Substitutions in a nanobody designed against a bacterial CHRD domain-containing protein

The target was a bacterial CHRD domain-containing protein: MKKTLLIAAMLTFGAGQALAAAHFFSADASVNSNGALVVSFDEAGVGNATVLESLTAQGTAVYACINHGGKNPSASNKTTVTGAVRADGTFPATKNGRVRGSLEAGPPDEGNFACPSGQDLIIACVRYTDVLLTDLTNGVSIVPTGTFSRNFFSIPGSCPN

Starting nanobody, numbered sequentially along the chain: EVQLVESGGGLVQPGRSLTLSCAASGFTLTNLWVGWYRQAPGKQRELVAAIFYSFTVYADSVKGRFTISRDNAKNSIYLQMNSLRPEDTALYYCARMGAERGRGLTAVWGQGTQVTVSS

Here is the predicted structure of the unmutated complex.
């Protein structure tokens, strides 16, 4: 008894159309002046009018207190927070199945950390790991390149110069 | 070997419920989006629901009727489908999304489980 299963024709018919459509040309990361992670992207082959994009990361922020007019935050009055950050957006494609846009996520908020009277809350530094941009409509992802940290103030042992 | 295996599909009457299951092997479900896509005959595959850690996303057409969940101890995700309609008839795929650069991971797709909603 010879049983020959012809699976290849079915797989090539379905897989070739769906998987070849969407792909990222680029995804570039930076950290803005508020300490948020910003990812700009360029994606093609999306086909539909609108795609759902999701930016996810693990963020770590060091918050501290600074005197009015001071240059250096207190090394002893600080907190480090770590948490997942997320931003979603819907983006219309152009006529050519191309989508460009940006998403901004984080930083993790300072929670219950507060500064005494006469001092201002600041972010001293921030960093992002496990950064991923996902086109949830088409099921593709990219790991962005670029800059994933920013130092605003130096705190020995916590935030470099 | 990385695999996703769906189960729980079937033929049901409109207004009834089904639970789909997707068991993962060869990887842990915790650091990439995983979810459910569906494809009806003659239509493009569409997102149904996805989960990443505690974050969830649903297609507008299923919000309030479908619920995605994850059981890390069983390395599985689930789709509870309530108030099923004929337009929910499709082949339902479980997927873990890959990353095109970095991490070295490609997307993994299951073979699919058929859901048919008909009187």
């Amino acid at each position: 008894m010879k049983k020959t299963l012809l699976i290849a024709a079915m797989l090539t018919f379905g897989a070739g159309q769906a998987l070849a459509a969407a792909h990222f040309f680029s995804a570039d990361a930076s950290v803005n002046s508020n300490g948020a992670l910003v990812v700009s992207f360029d994606e093609a082959g999306v086909g539909n009018a609108t795609v759902l994009e999701s930016l996810t990361a693990q963020g770590t922020a060091v918050y501290a207190c600074i005197n009015h007019g001071g240059k250096n935050p207190s090394a002893s009055n600080k907190t480090t927070v770590t948490g997942a950050v997320r931003a979603d957006g819907t983006f219309p494609a152009t006529k050519n199945g191309r989508v460009r846009g940006s998403l901004e996520a984080g930083p993790p908020d300072e929670g219950n950390f507060a500064c005494p009277s006469g001092q201002d809350l600041i972010i001293a530094c921030v960093r992002y790991t496990d950064v991923l941009l996902t086109d949830l409509t088409n099921g593709v992802s990219i790991v962005p390149t670029g800059t994933f940290s920013r130092n605003f103030f130096s705190i020995p042992g916590s935030c470099p110069n | 070997e990385v695999q996703l295996v769906e189960s729980g599909g079937g033929l049901v009457q409109p207004g009834r419920s089904l639970t789909l299951s997707c068991a993962a092997s060869g990887f842990t479900l915790t650091n990439l989006w995983v979810g459910w896509y569906r494809q009806a005959p003659g239509k493009q595959r569409e997102l149904v629901a996805a989960i990443f850690y505690s974050f969830t996303v649903y297609a507008d057409s299923v919000k309030g009727r479908f619920t995605i969940s994850r059981d890390n101890a069983k390395n599985s995700i689930y789709l509870q489908m309530n108030s099923l309609r004929p337009e929910d008839t499709a082949l339902y795929y479980c997927a873990r999304m890959g990353a095109e650069r970095g991490r070295g991971l490609t997307a993994v797709w299951g073979q699919g489980t058929q859901v048919t909603v008909s009187s």

All structures and effects on binding described here were computed, not measured.

The first mutant carried W33→D in CDR1, where the tryptophan lay against target T134 and L136. It was predicted to bind far more weakly than the starting design, which remained the reference. No reliable placement on the target emerged, probably because a short, charged side chain was a poor match for that largely nonpolar patch.

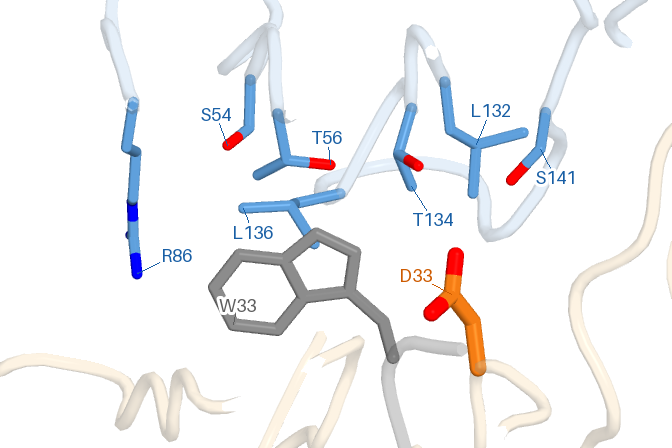
W33→D, with the old side chain gray, the new one orange and target residues, including T134 and L136, blue. Each close-up shows one of several predicted models, with close polar atoms joined by dashes; the text counts only contacts that most of the models share.

L105→A shortened a CDR3 leucine that had no consistent contact with the target. The mutant was predicted to bind more tightly and became the reference. The nanobody shifted, and A105 formed a backbone-to-backbone hydrogen bond with target S141. Binder W33 gained a hydrogen bond to target S54 and contact with R86, and binder Y53 bonded to target Q58, while some packing on target A84 and L136 was lost. The smaller residue may have helped CDR3 settle along the target strand.

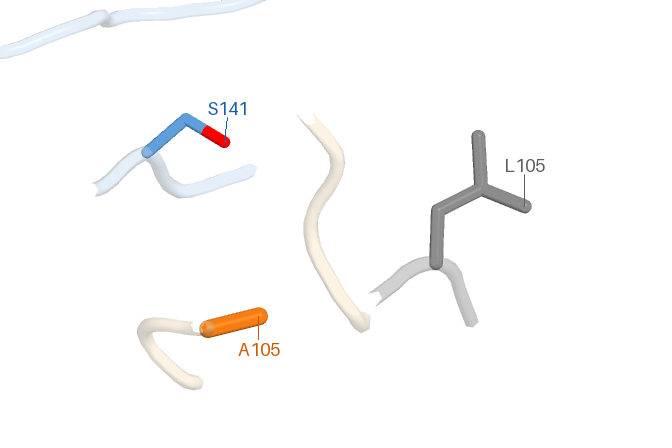
L105→A beside target S141, with the previous binder superimposed on the new pose.

In CDR2, F55→E replaced a ring that rested on target R86. Predicted binding weakened, and the substitution was dropped. The glutamate kept the contact and added a salt bridge to R86, but the pose moved, separating binder Y53 from target Q58 and A84, and binder V57 from target L52. The charge pair apparently did not repay the lost neighbouring contacts.

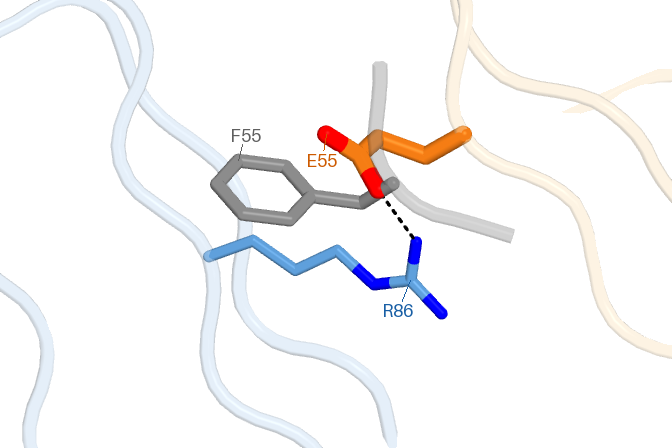
F55→E beside target R86.

Binder S54, a CDR2 residue with no lasting target contact, was the site of S54→E. Predicted binding was essentially unchanged, and the reference kept its serine. The glutamate found no steady partner either, which probably explains the indifference.

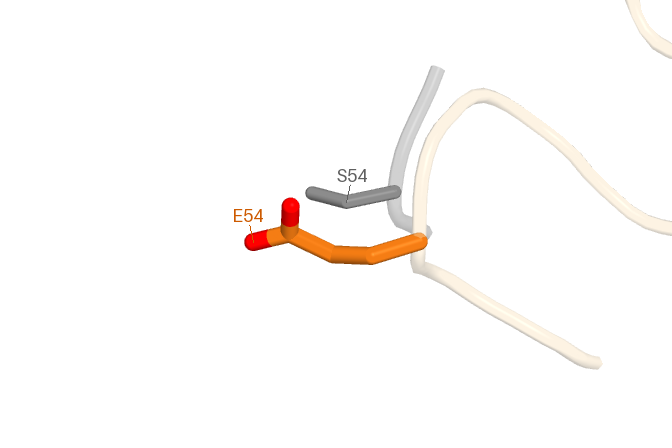
S54→E in the binder, with no target residue near enough to draw.

F55→M put a flexible, nonpolar side chain in place of the ring on target R86. This mutant was predicted to bind more weakly and was set aside. Methionine still touched R86, but the nanobody moved, losing the hydrogen bonds to target S54 and Q58 and the contact between binder Y53 and target A84. Since glutamate had also dislodged Y53, the rigid phenyl ring may have held CDR2 in position.

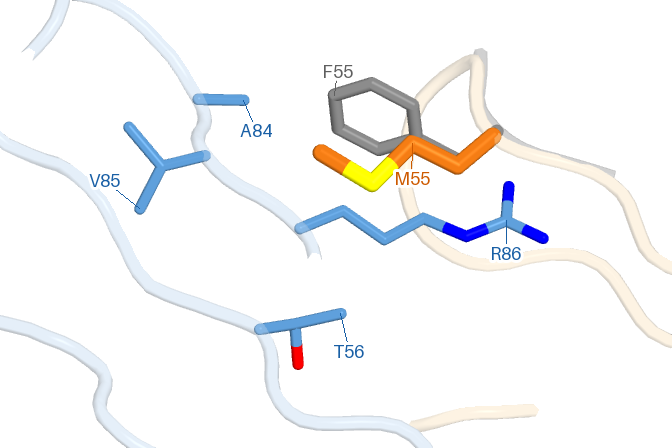
F55→M near target A84, V85 and R86, with the previous binder overlaid on the new pose.

F52→Y added a hydroxyl to the CDR2 ring that lay on target T56. The mutant was predicted to bind about as tightly as the reference and was not adopted. Tyrosine made the same contact, suggesting that the shared ring did the work.

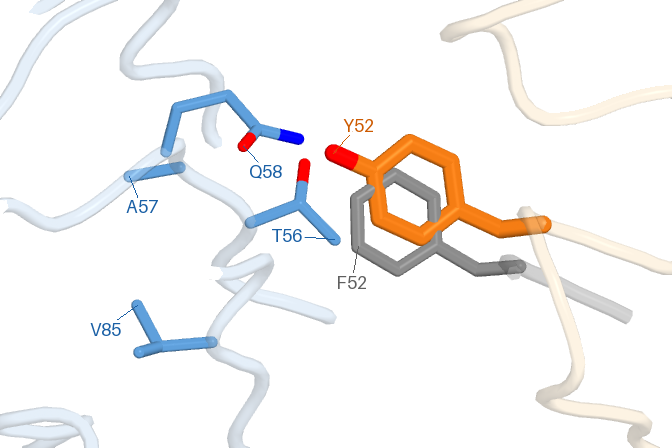
F52→Y with target T56, A57, Q58 and V85.

In CDR3, R103→K exchanged an arginine that only grazed target V143 for another positive residue. Weaker binding was predicted, so the arginine stayed. The lysine brushed target S141 and I142, and such marginal contacts did not explain the difference.

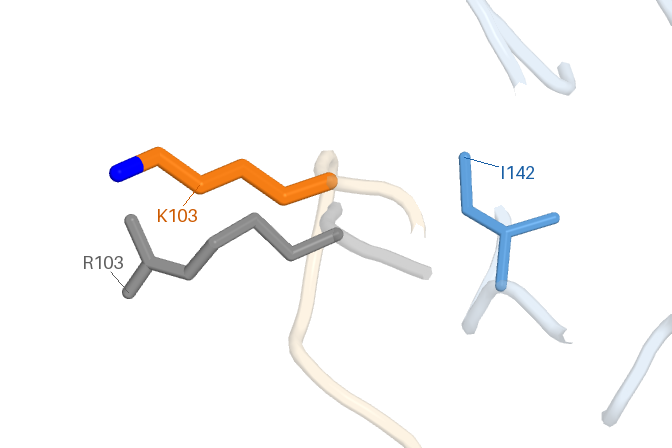
R103→K near target I142.

G98→S gave a side chain to a CDR3 glycine whose backbone was hydrogen-bonded to target S141. With tighter predicted binding, this mutant became the reference, now carrying S98 and A105. The bond to S141 persisted and binder A107 came against target G139, although binder V57 left target L52. Serine is less flexible than glycine and may have steadied the loop in a useful shape.

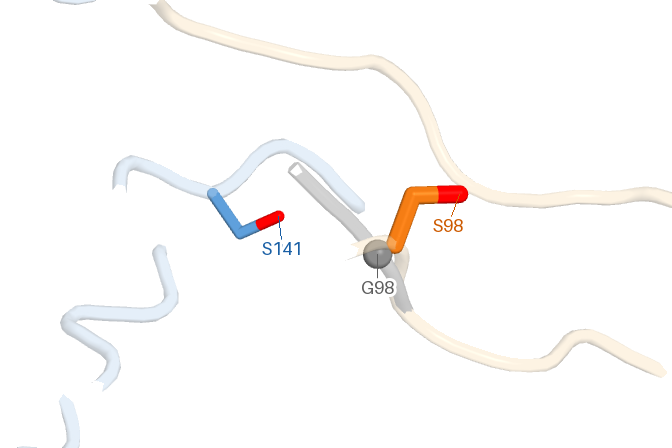
G98→S beside target S141.

A105→L restored leucine where the alanine backbone paired with that of target S141. The mutant was predicted to bind more weakly, and alanine was retained. Leucine made the same backbone bond, so that bond alone could not account for the advantage of alanine here, and the contacts offered no other explanation.

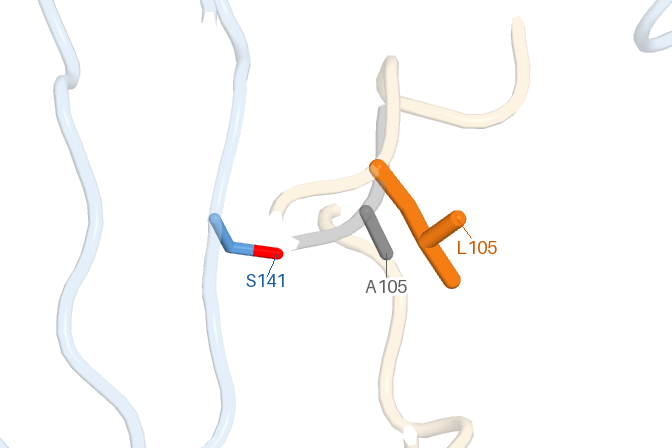
A105→L beside target S141.

M97→H altered a CDR3 methionine that sat against target T134 and G139. The prediction was for weaker binding, which left the reference in place. Histidine kept both contacts, reached target L136 and hydrogen-bonded to S141. Binder G102 also gained a backbone bond with target V143, while binder Y53 lost its bond to target Q58. That loss, or the cost of burying a polar ring, may have outweighed the additions.

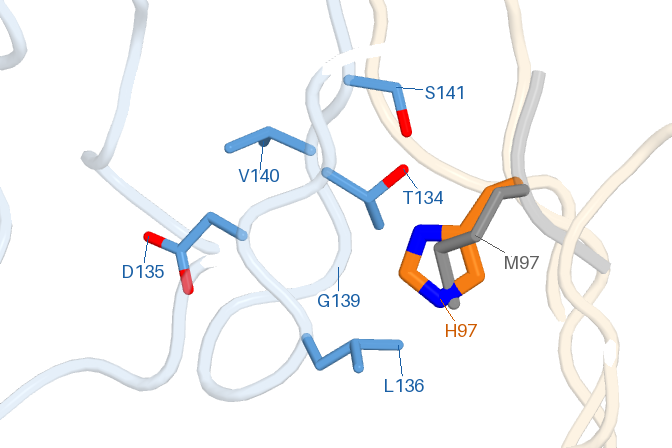
M97→H among target T134, L136, G139 and S141.

W33→M replaced the CDR1 tryptophan, which by then hydrogen-bonded to target S54 and lay across S54, T56, R86, T134 and L136. The mutant was predicted to bind more tightly, and M33 joined S98 and A105 in the reference. Methionine touched only target L136, but in CDR2, F52 reached target A57, F55 reached target V85, and the backbone of binder T56 bonded to target R86. Binder M97 and A107 lost their packing on target G139, and S98 its bond to target S141. Given the aspartate result, a slimmer side chain that was still hydrophobic probably kept L136 covered while letting CDR2 sit closer.

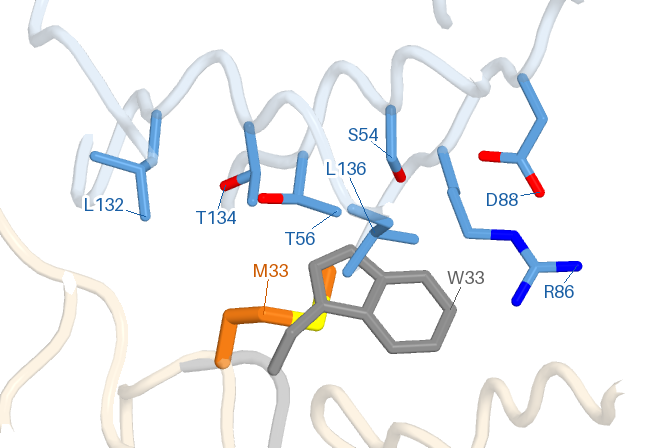
W33→M with target residues including S54, T56, R86, T134 and L136.

R101→Y changed a CDR3 arginine that lay against target V143 and F148 and hydrogen-bonded to the backbone of G146. It made no appreciable difference to predicted binding, and the arginine was kept. Tyrosine reproduced those interactions and also touched target P144 and T145. This target loop seemed to accept either large side chain, with no need for a positive charge.

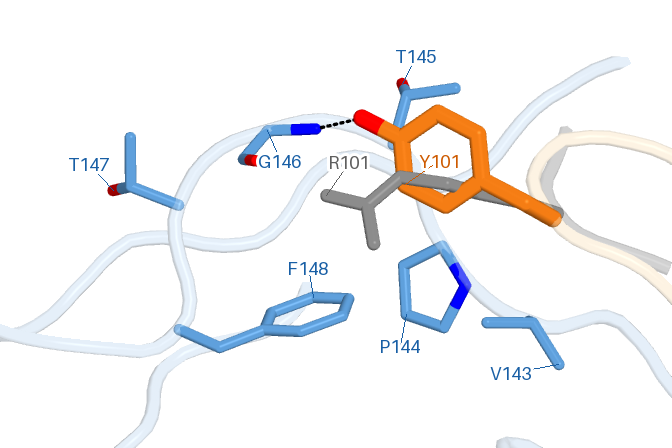
R101→Y along the target stretch from V143 to F148.

A105→L was then made in the reference containing M33, where the alanine still shared a backbone bond with target S141. This time predicted binding stayed about level, and the reference was unchanged. Leucine preserved the bond. Binder M97 regained target G139 and S98 regained its bond to target S141, while binder A99 came away from target S141 and I142. These changes may have cancelled, and the preference for alanine appeared to depend on the rest of the interface.

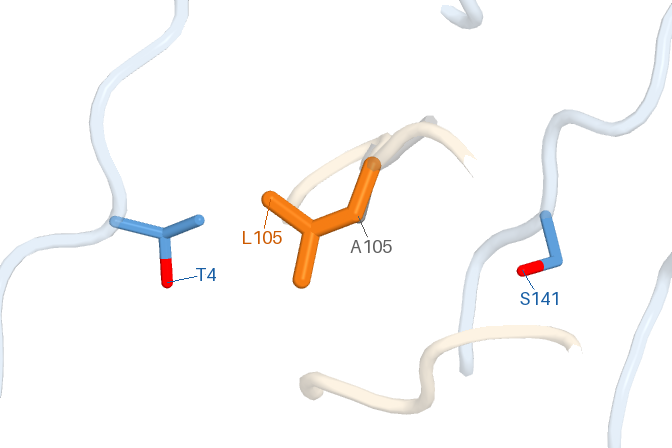
A105→L with target T4 and S141.

G102→K placed a long, charged side chain on a CDR3 glycine whose backbone paired with that of target V143. The mutant was predicted to bind far more weakly and was discarded. Lysine lost that bond and merely skimmed target I142. Binder R101 lost its bond to target G146, and A99 its packing on target S141 and I142, although binder M97 and S98 recovered their contacts with target G139 and S141. The loop probably needed the small size or backbone freedom of glycine to follow the target here.

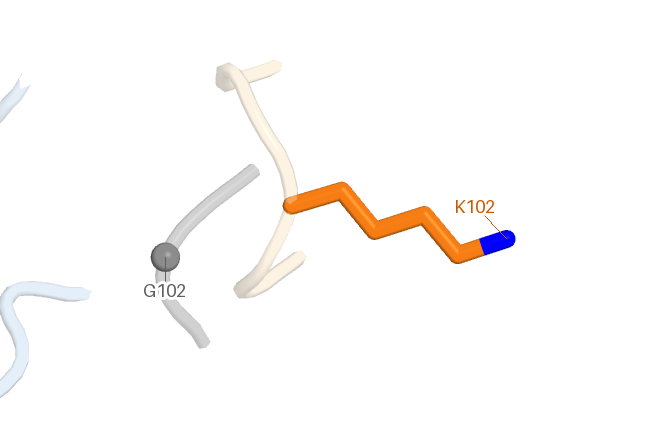
G102→K, with the previous binder superimposed on the new pose and no target residue within drawing range.

E100→D shortened a CDR3 residue that also bonded backbone to backbone with target V143. Binding was predicted to be much the same, and the substitution was not carried forward. Aspartate held the bond, and binder A107 picked up contact with target G139. Side-chain length likely mattered little because the interaction ran through the main chain.

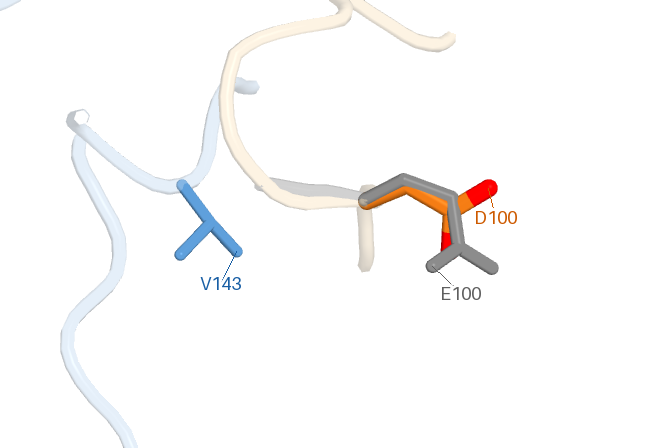
E100→D beside target V143.

G104→S modified a CDR3 glycine in only glancing contact with target S141 and I142. The mutant was predicted to bind about as well as the reference, which kept its glycine. Serine nestled against target H23 and F24 and hydrogen-bonded to the F24 backbone, and binder A107 met target G139. Why these additions brought no benefit was not evident from the contacts.

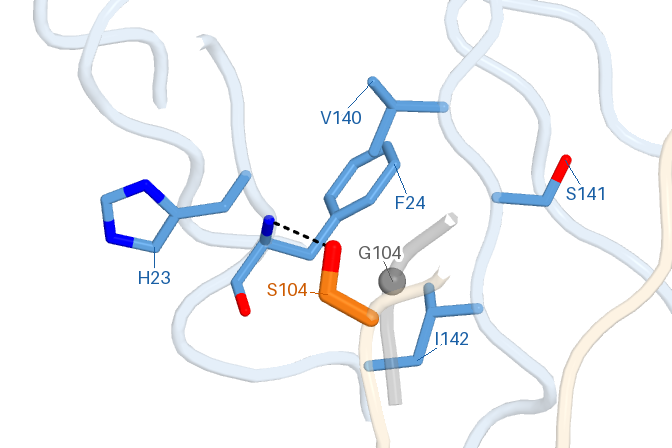
G104→S near target H23, F24, S141 and I142.

The best design overall combined W33→M, G98→S and L105→A. It was predicted to bind far more tightly than the starting nanobody, through a confidently modelled interface.

Its sequence was: EVQLVESGGGLVQPGRSLTLSCAASGFTLTNLMVGWYRQAPGKQRELVAAIFYSFTVYADSVKGRFTISRDNAKNSIYLQMNSLRPEDTALYYCARMSAERGRGATAVWGQGTQVTVSS

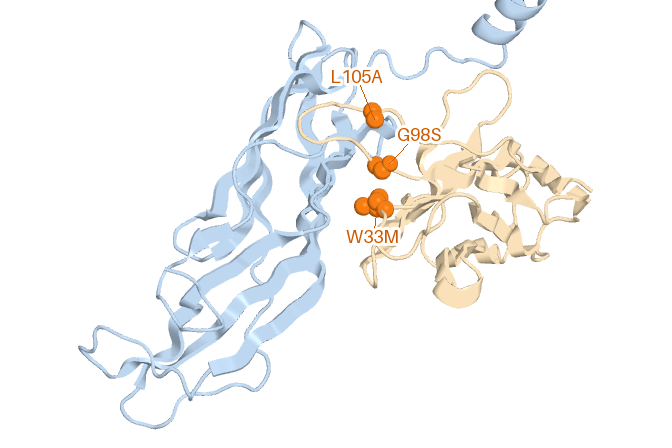
The whole final complex, with the target pale blue, the binder pale orange and the side chains that differ from the start as orange spheres.

Taken together, the predictions favored nonpolar cover for target L136 and aromatic packing on the nearby strands. Binder M33 and framework Y37 both lay on L136, with Y37 also bonding to its backbone, and binder M97 covered target T134. Methionine did better than tryptophan at position 33 and better than histidine at 97. In CDR2, F52, Y53 and F55 spread over target T56 to Q58 and A84 to R86, supported by the backbone bond from binder T56 to target R86. Position 52 accepted phenylalanine or tyrosine, whereas 55 did best with its ring.

In CDR3, the predictions favored main-chain pairing: binder E100 and G102 with target V143, A105 with target S141, and A107 with target G139. The preferred residues were glycine at 102, serine at 98 and arginine at 103, with arginine or tyrosine at 101 against target V143 and F148. Alanine at 105 matched or bettered leucine, and binder positions 54, 100 and 104 tolerated the substitutions tried. The changes most to be avoided were aspartate at 33 and lysine at 102. An added salt bridge or hydrogen bond did not improve predicted binding when it came with the loss of neighbouring CDR2 contacts.